Scientist: How does a small helical binder grip a surface where positively charged arginines and lysines surround a patch of aromatic and aliphatic side chains? That is the problem posed by this site on a type II toxin-antitoxin system RelE family toxin from Cytophagales.

The target sequence is: MDSGIEPKHYTVQFDETALSDLKSLPKQAQAQILKAAKKLVQLARPSGSRQLKGYEKLYRLRTGDYRIIYAIENDILTVLIVAIGDRKQVYEDLSRRINR

The starting design, a 92-residue minibinder, is: NLYARMFPVHEALVRQAEAQGREEDVDAAFDILEEFFDRMEDLYDEYDARAAGAGEEERRRLTAERRRGEERIFEELKGRLLARLEALRAAQ

Structure prediction before any mutation:
């Protein structure tokens, strides 16, 4: 065991719904959200991210007026973004998920 | 599930505030909802730390205590949502 520990690099993926959410936003918002999501490549739980305890394995990262909801799959080093939007969009999505 | 029970109350406040053009009450509804999520995470983190190394009986006691804390947070924040909703309805 040697080596300095290399930082984990996560692949960041958007599911189909999150991609649609992203595309529905103004281009400036898309750039802002992509910049925030890029941080997850180096650190899947950055300081602005909170775990959503009512949901299994979901996290919330905020950037300005927007929220990114994502899951972490450590076995395959993947962050899967499952919802994107302003507070109204995101909490409507979370409401639908918990009522299923 | 306390999250599922909070959403209808939050949504009722948002709907009423939007109908009355009260942007500040819409913002408050989402601030309170986000506070609910944040305080629940903090509570779980506190109890997870206290449960580290605890025996099974102590873990059961801690879980029961945490659940009571969950109810207190829920009732407090539900109450704040309802108070704003009642104030908006009284102003109509």

Colleague: It approaches the site with its first two helices. Every structure and every effect on binding here is a computational judgment, with nothing measured. Each replacement is made in the incumbent, the best binder so far, and compared with it.

Scientist: Suppose p.Phe37Lys is present. Does the design become a poorer binder?

Colleague: Yes, a far poorer one, by prediction. Phe37, on helix 2, rests against the target's Leu52, Tyr55 and Tyr91, and the lysine variant has no reliable placement. A charge probably suits this hydrophobic patch badly.

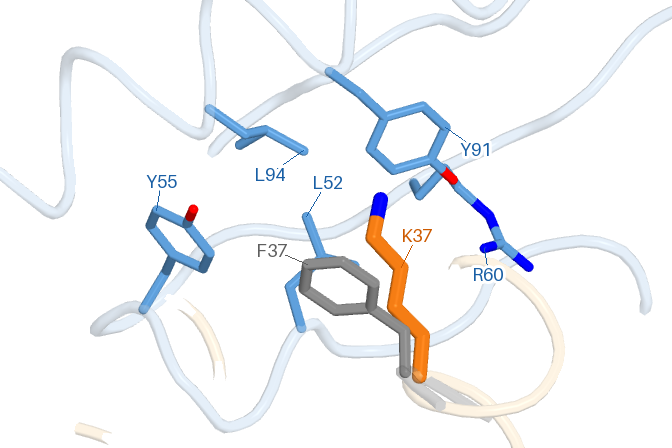
The p.Phe37Lys variant overlaid on the earlier pose near target Leu52, Tyr55 and Tyr91, with the old side chain gray, the new one orange and target residues blue. Here and below, any dashes link polar atoms that lie close in one sampled model; only those that persist from model to model count as bonds in the text.

Scientist: True or false: p.Asp38Gln favors binding.

Colleague: False; it is predicted to disfavor binding strongly. Asp38, on helix 2, forms salt bridges with target Arg50 and Arg60, plus a backbone hydrogen bond with Arg50. Neutral glutamine cannot form salt bridges, which may be why the docking becomes uncertain.

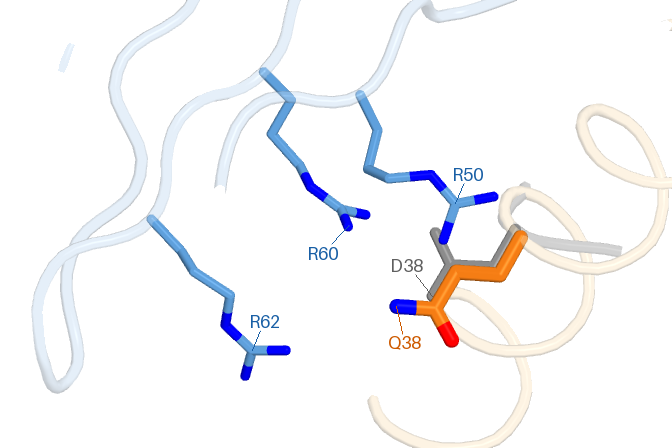
The p.Asp38Gln variant overlaid on the earlier pose, with target Arg50, Arg60 and Arg62.

Scientist: True or false: the p.Asn1Gln variant outperforms the incumbent.

Colleague: False, it is expected to underperform badly. Asn1, in the opening loop, touches target Ile98, and with glutamine no dependable complex emerges. That contact hardly explains so large an effect from one extra methylene.

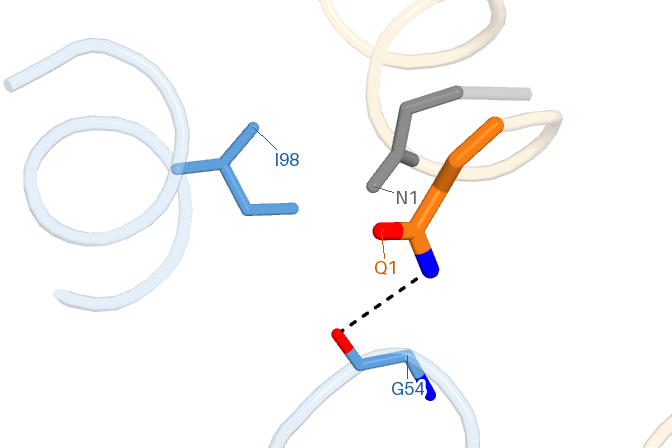
Replacement p.Asn1Gln, with target Gly54 and Ile98.

Scientist: Is the p.Glu11Gln variant a tighter or a looser binder?

Colleague: Tighter, as modelled, so it becomes the incumbent. On helix 1, glutamate and glutamine both hydrogen-bond to target Ser95, and the binder's Glu41 gains a salt bridge with target Arg45. A serine partner needs no charge, so the amide may do the same job while being easier to strip of water.

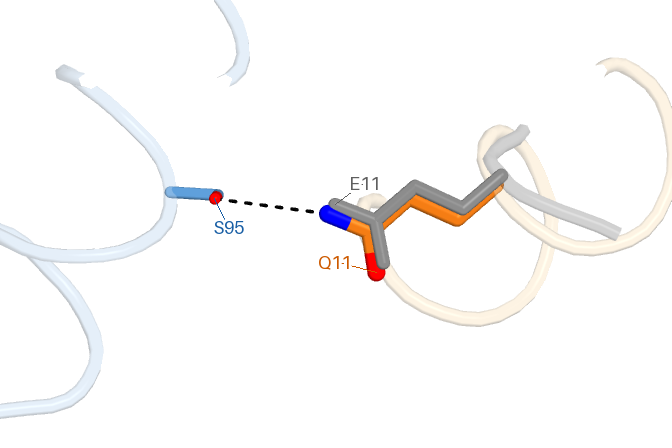
Replacement p.Glu11Gln, with target Ser95.

Scientist: Help me understand how p.Glu34Phe affects recognition.

Colleague: Predicted recognition suffers greatly. Glu34, on helix 2, pairs with target Arg67 and Arg87, and both hydrogen-bonds to and lies against Tyr91. Phenylalanine offers bulk without those polar interactions, a likely reason the variant finds no convincing fit.

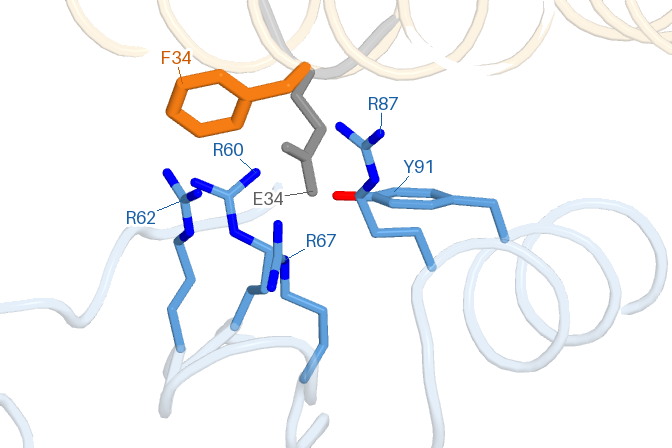
The p.Glu34Phe variant overlaid on the earlier pose, with target Arg67, Arg87 and Tyr91.

Scientist: Suppose that position carries p.Glu34Leu instead. Is binding poorer?

Colleague: Yes, much poorer in the prediction, again without a trustworthy pose. Leucine is nearer glutamate's size, so the missing carboxylate looks a better explanation than bulk alone.

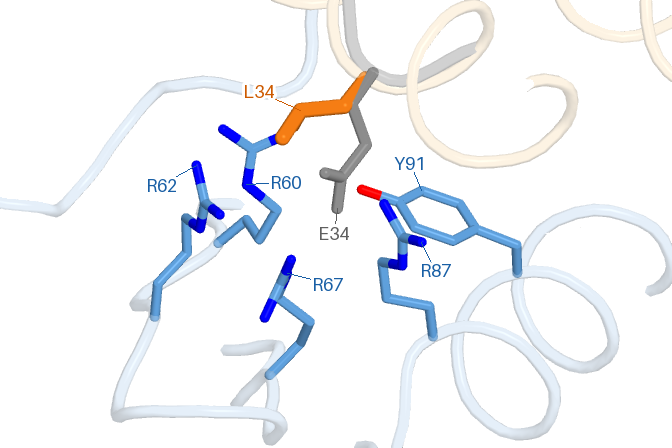
The p.Glu34Leu variant overlaid on the earlier pose, with target Arg67, Arg87 and Tyr91.

Scientist: True or false: p.Phe7Tyr favors binding.

Colleague: False; computed binding is far weaker. Phe7, on helix 1, sits against target Leu94, Ser95 and Ile98, whereas tyrosine meets Tyr91, Glu92 and Ser95. The binder's Tyr3 also moves from target Lys53 and Gly54 to Tyr55, Tyr91 and Leu94. Accommodating the hydroxyl seems to shift this end of the helix.

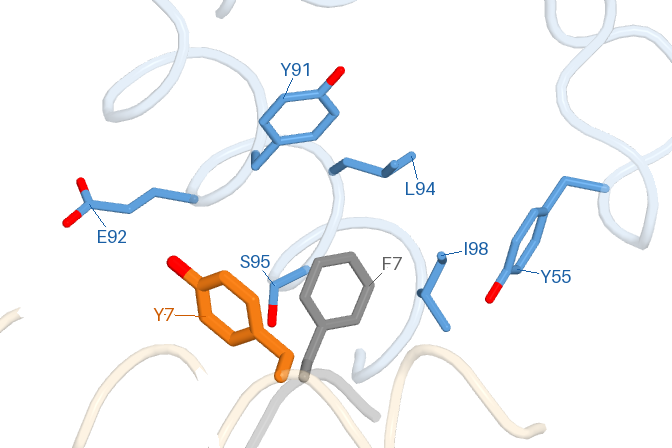
Replacement p.Phe7Tyr, with target Tyr91, Glu92, Leu94, Ser95 and Ile98.

Scientist: True or false: the p.Phe30Asp variant outperforms the incumbent.

Colleague: False, it is predicted to fall far behind, with its position on the target unresolved. Phe30, on helix 2, covers target Arg87, Lys88 and Tyr91. An acid might seem suited to basic neighbors, but their long stems offer nonpolar surface, which a ring presumably covers better.

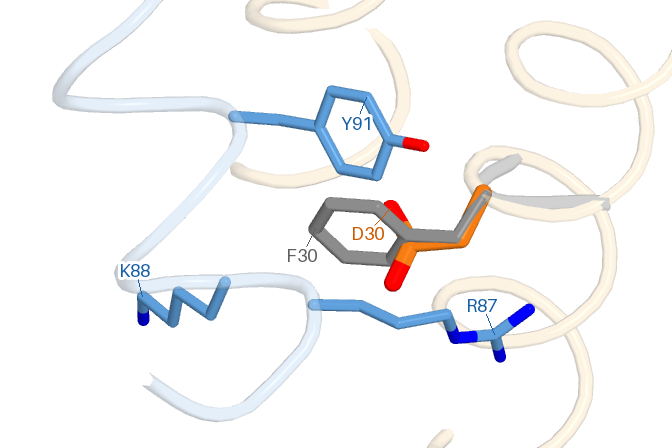
The p.Phe30Asp variant overlaid on the earlier pose, with target Arg87, Lys88 and Tyr91.

Scientist: Does p.Glu18Ser give a tighter or a looser binder?

Colleague: Much looser, the prediction says. Glu18 reaches from helix 1 to form a salt bridge with target Lys88, while serine makes no lasting contact. It is probably too short, besides being uncharged.

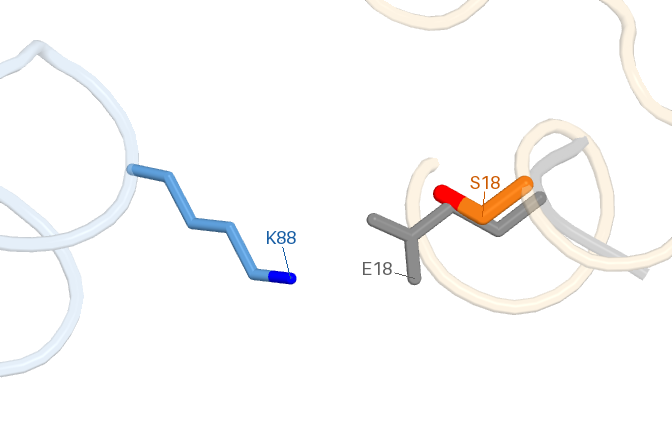
Replacement p.Glu18Ser, with target Lys88.

Scientist: I wonder what p.Tyr44Arg does to recognition.

Colleague: Modelled recognition drops sharply. Tyr44, on helix 2, leans on target Lys53, and the arginine variant has no well-defined binding mode. Trading a ring for a positive charge beside lysine plausibly turns packing into repulsion.

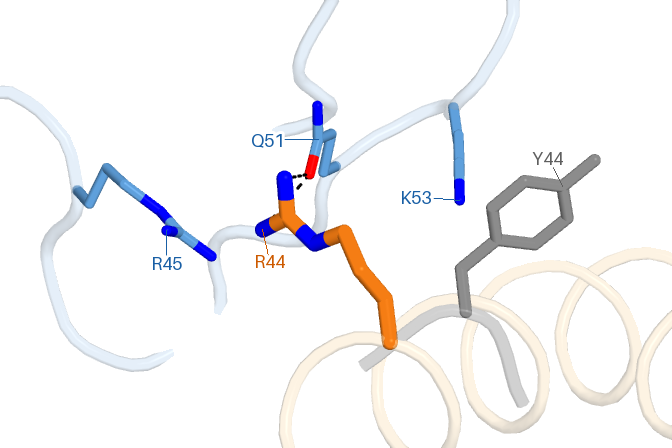
Replacement p.Tyr44Arg, with target Arg45, Gln51 and Lys53.

Scientist: Suppose we have p.Leu33Arg. Is that a poorer binder?

Colleague: Yes, it is expected to be far poorer. Leu33, on helix 2, nestles against target Tyr91, and with arginine the complex cannot be placed with confidence. A long, charged side chain is probably hard to fit where a compact nonpolar one sits.

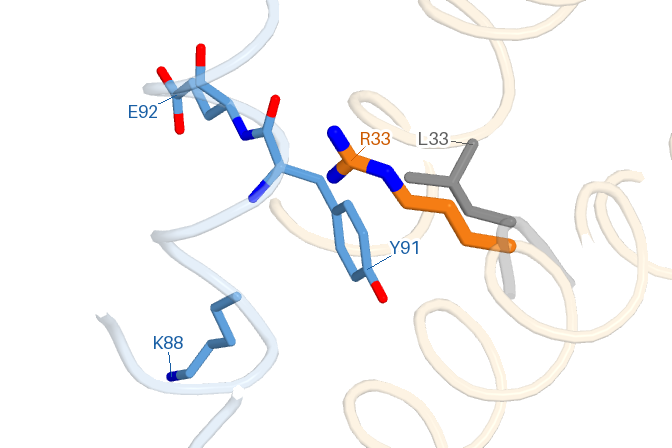
Replacement p.Leu33Arg, with target Lys88, Tyr91 and Glu92.

Scientist: True or false: p.Tyr3Arg favors binding.

Colleague: False; it heavily disfavors predicted binding. Tyr3, on helix 1, spans target Lys53, Gly54 and Ile98. Arginine keeps only Lys53, adding a hydrogen bond to its backbone. The binder's Glu41 also bonds to that backbone but loses its salt bridges with target Arg45 and Arg50. The new bonds apparently cannot make up for the lost contacts.

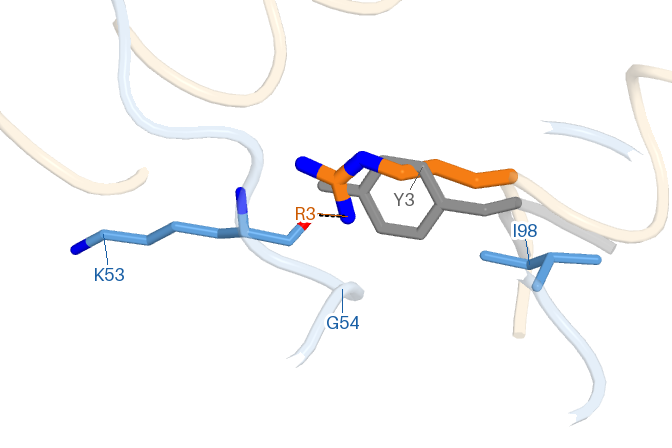
Replacement p.Tyr3Arg, with target Lys53, Gly54 and Ile98.

Scientist: True or false: the p.Phe7Ala variant outperforms the incumbent.

Colleague: False, it trails by a wide computed margin and has no credible pose. A methyl group probably cannot fill the space beside target Leu94, Ser95 and Ile98. Taken with the tyrosine result, this suggests the spot needs both bulk and a nonpolar tip.

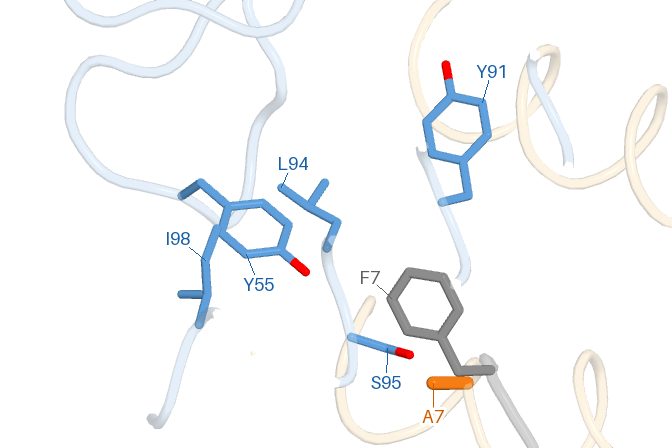
Replacement p.Phe7Ala, with target Leu94, Ser95 and Ile98.

Scientist: Is the p.Asp27Arg variant tighter or looser?

Colleague: Tighter by prediction, and it takes over as incumbent, keeping Gln11. Asp27, on helix 2, has a salt bridge with target Arg87, which the new arginine only grazes. The contacts do not explain the gain. The old bridge may be dispensable because the binder's Asp31 and Glu34 also engage Arg87.

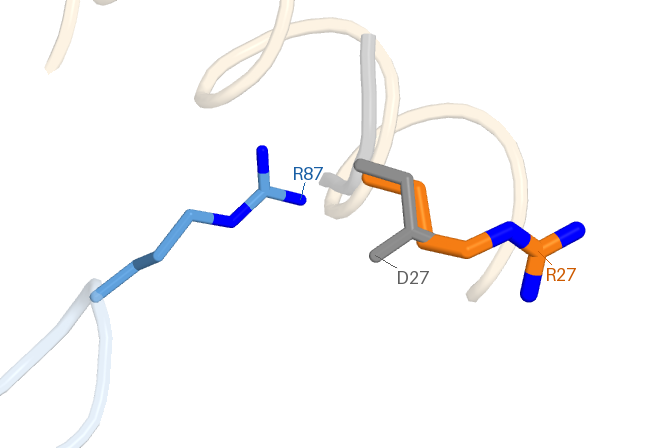
Replacement p.Asp27Arg, with target Arg87.

Scientist: How does p.Phe37Met affect recognition?

Colleague: Recognition suffers in the model. Methionine keeps target Tyr91 but loses Leu52 and Tyr55. Elsewhere, the binder's Tyr3, Ala4 and Asp38 each lose a contact. Staying nonpolar seems insufficient: like lysine, methionine lacks the broad ring that spans this patch.

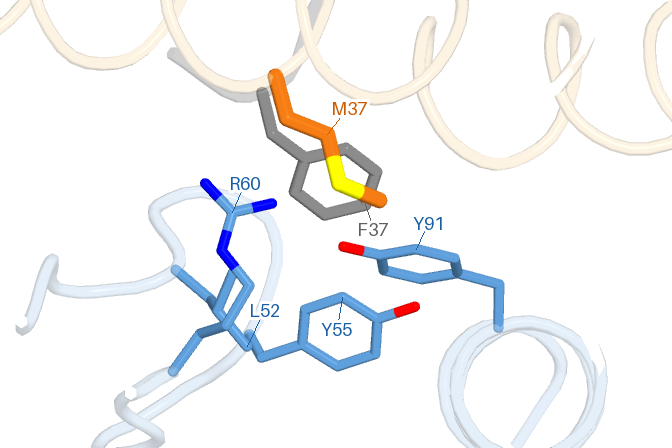
Replacement p.Phe37Met, with target Leu52, Tyr55 and Tyr91.

Scientist: Suppose p.Glu41Ala is present. Does the design bind more poorly?

Colleague: No, it is predicted to bind better, and it becomes the incumbent, retaining Gln11 and Arg27. Glu41, on helix 2, lies against target Arg50, Gln51 and Lys53, with a salt bridge to Arg50 and a hydrogen bond to the Gln51 backbone. Alanine merely brushes all three, so the contacts alone do not account for this. Perhaps it stabilizes the helix or relieves crowding among the binder's acids.

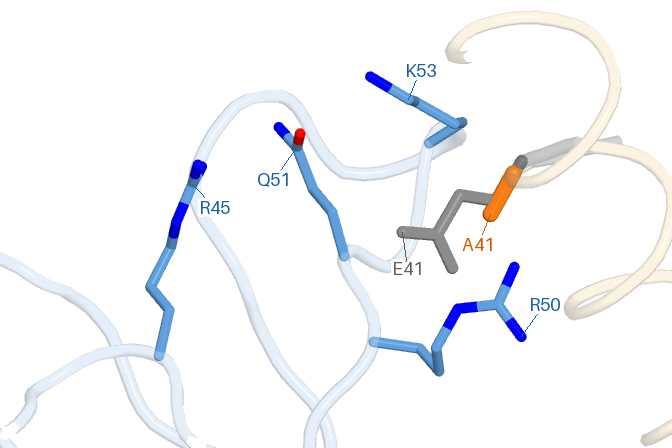
Replacement p.Glu41Ala, with target Arg50, Gln51 and Lys53.

Scientist: True or false: p.Ala4Tyr favors binding.

Colleague: False; predicted binding is about the same, so Ala4 stays. On helix 1, alanine touches target Ile98, and tyrosine extends that contact to Asn99 and Arg100. These lie at the end of the target chain, where flexibility may make extra contact worth little.

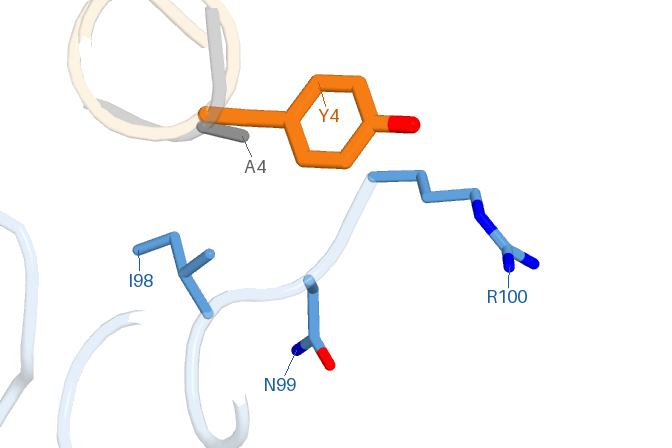
Replacement p.Ala4Tyr, with target Ile98, Asn99 and Arg100.

Scientist: True or false: the p.Glu34Asp variant outperforms the incumbent.

Colleague: False, it underperforms in the prediction. Aspartate keeps the salt bridges with target Arg67 and Arg87 and both interactions with Tyr91. It adds a bridge to Arg60 but no longer packs against Arg87. Considering phenylalanine and leucine too, I infer that charge matters most here, and glutamate's extra length improves the fit.

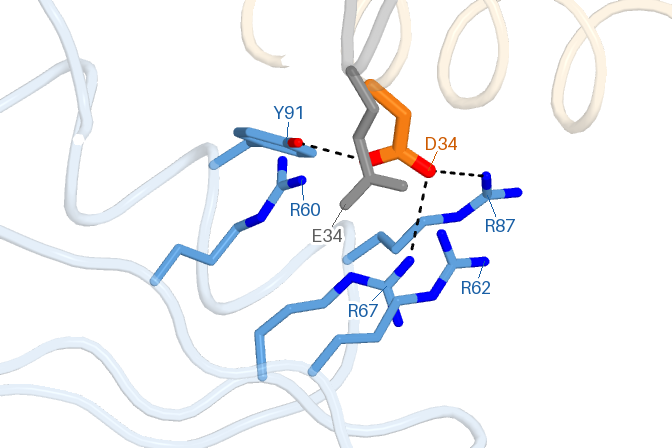
Replacement p.Glu34Asp, with target Arg60, Arg67, Arg87 and Tyr91.

Scientist: Does p.Phe30Val make a tighter or a looser binder?

Colleague: A far looser one, as computed. Valine still meets target Arg87 and Lys88 but loses Tyr91. Despite new contacts from the binder's Val26 and Asp45, its Tyr3 and Phe7 slip off target Ile98, and Phe7 off Leu94. As with aspartate, a short side chain seems unable to stand in for the ring.

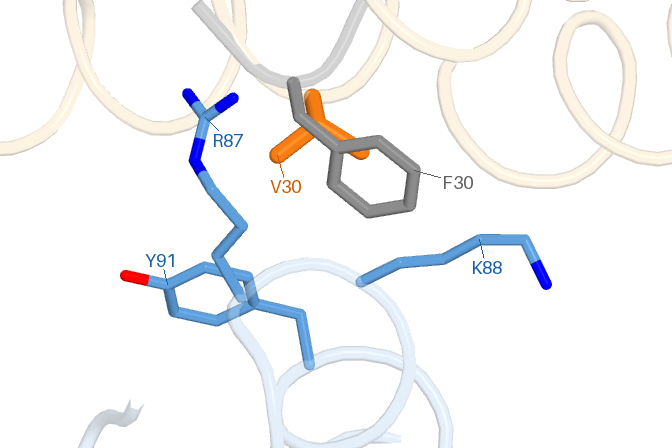
Replacement p.Phe30Val, with target Arg87, Lys88 and Tyr91.

Scientist: Which design comes out best overall?

Colleague: The one carrying p.Glu11Gln/p.Asp27Arg/p.Glu41Ala. It has a confidently modelled interface and is predicted to bind far better than the starting design.

Its sequence is: NLYARMFPVHQALVRQAEAQGREEDVRAAFDILEEFFDRMADLYDEYDARAAGAGEEERRRLTAERRRGEERIFEELKGRLLARLEALRAAQ

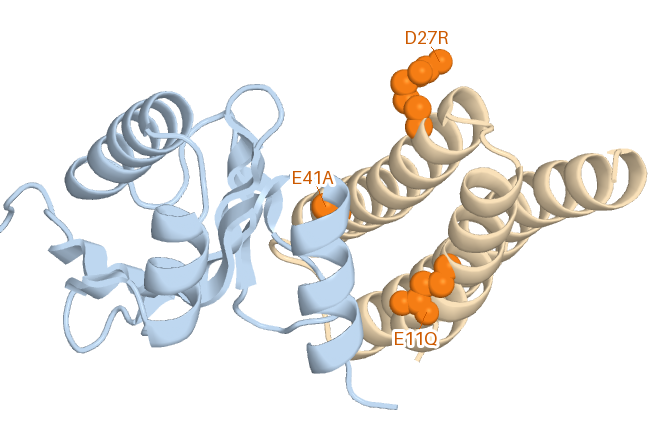
The whole final complex, with the target pale blue, the binder pale orange and side chains that differ from the start as orange spheres.

Scientist: So what does this target want from a binder?

Colleague: The predictions favor a nonpolar center with precisely placed acids. The binder's Phe7, Phe30, Leu33 and Phe37 gather around target Tyr91 and its neighbors, with phenylalanine preferred to every alternative tried at its three positions. Binder Tyr3 and Tyr44 flank target Lys53, and Asn1 is preferred to glutamine for unclear reasons.

Among the binder's acids, they favor Glu18 facing target Lys88, Glu34 facing Arg67 and Arg87, and Asp38 by Arg50 and Arg60. Yet each improvement removes an acid: binder position 11 does better with a neutral amide, 27 with arginine and 41 with alanine, so a modelled salt bridge is not always worth keeping. Extra bulk at binder position 4 brings no evident gain. The predictions advise against putting charges in the packing positions, shrinking the phenylalanines, adding a hydroxyl to Phe7, neutralizing the acids at 18, 34 and 38, or shortening Glu34.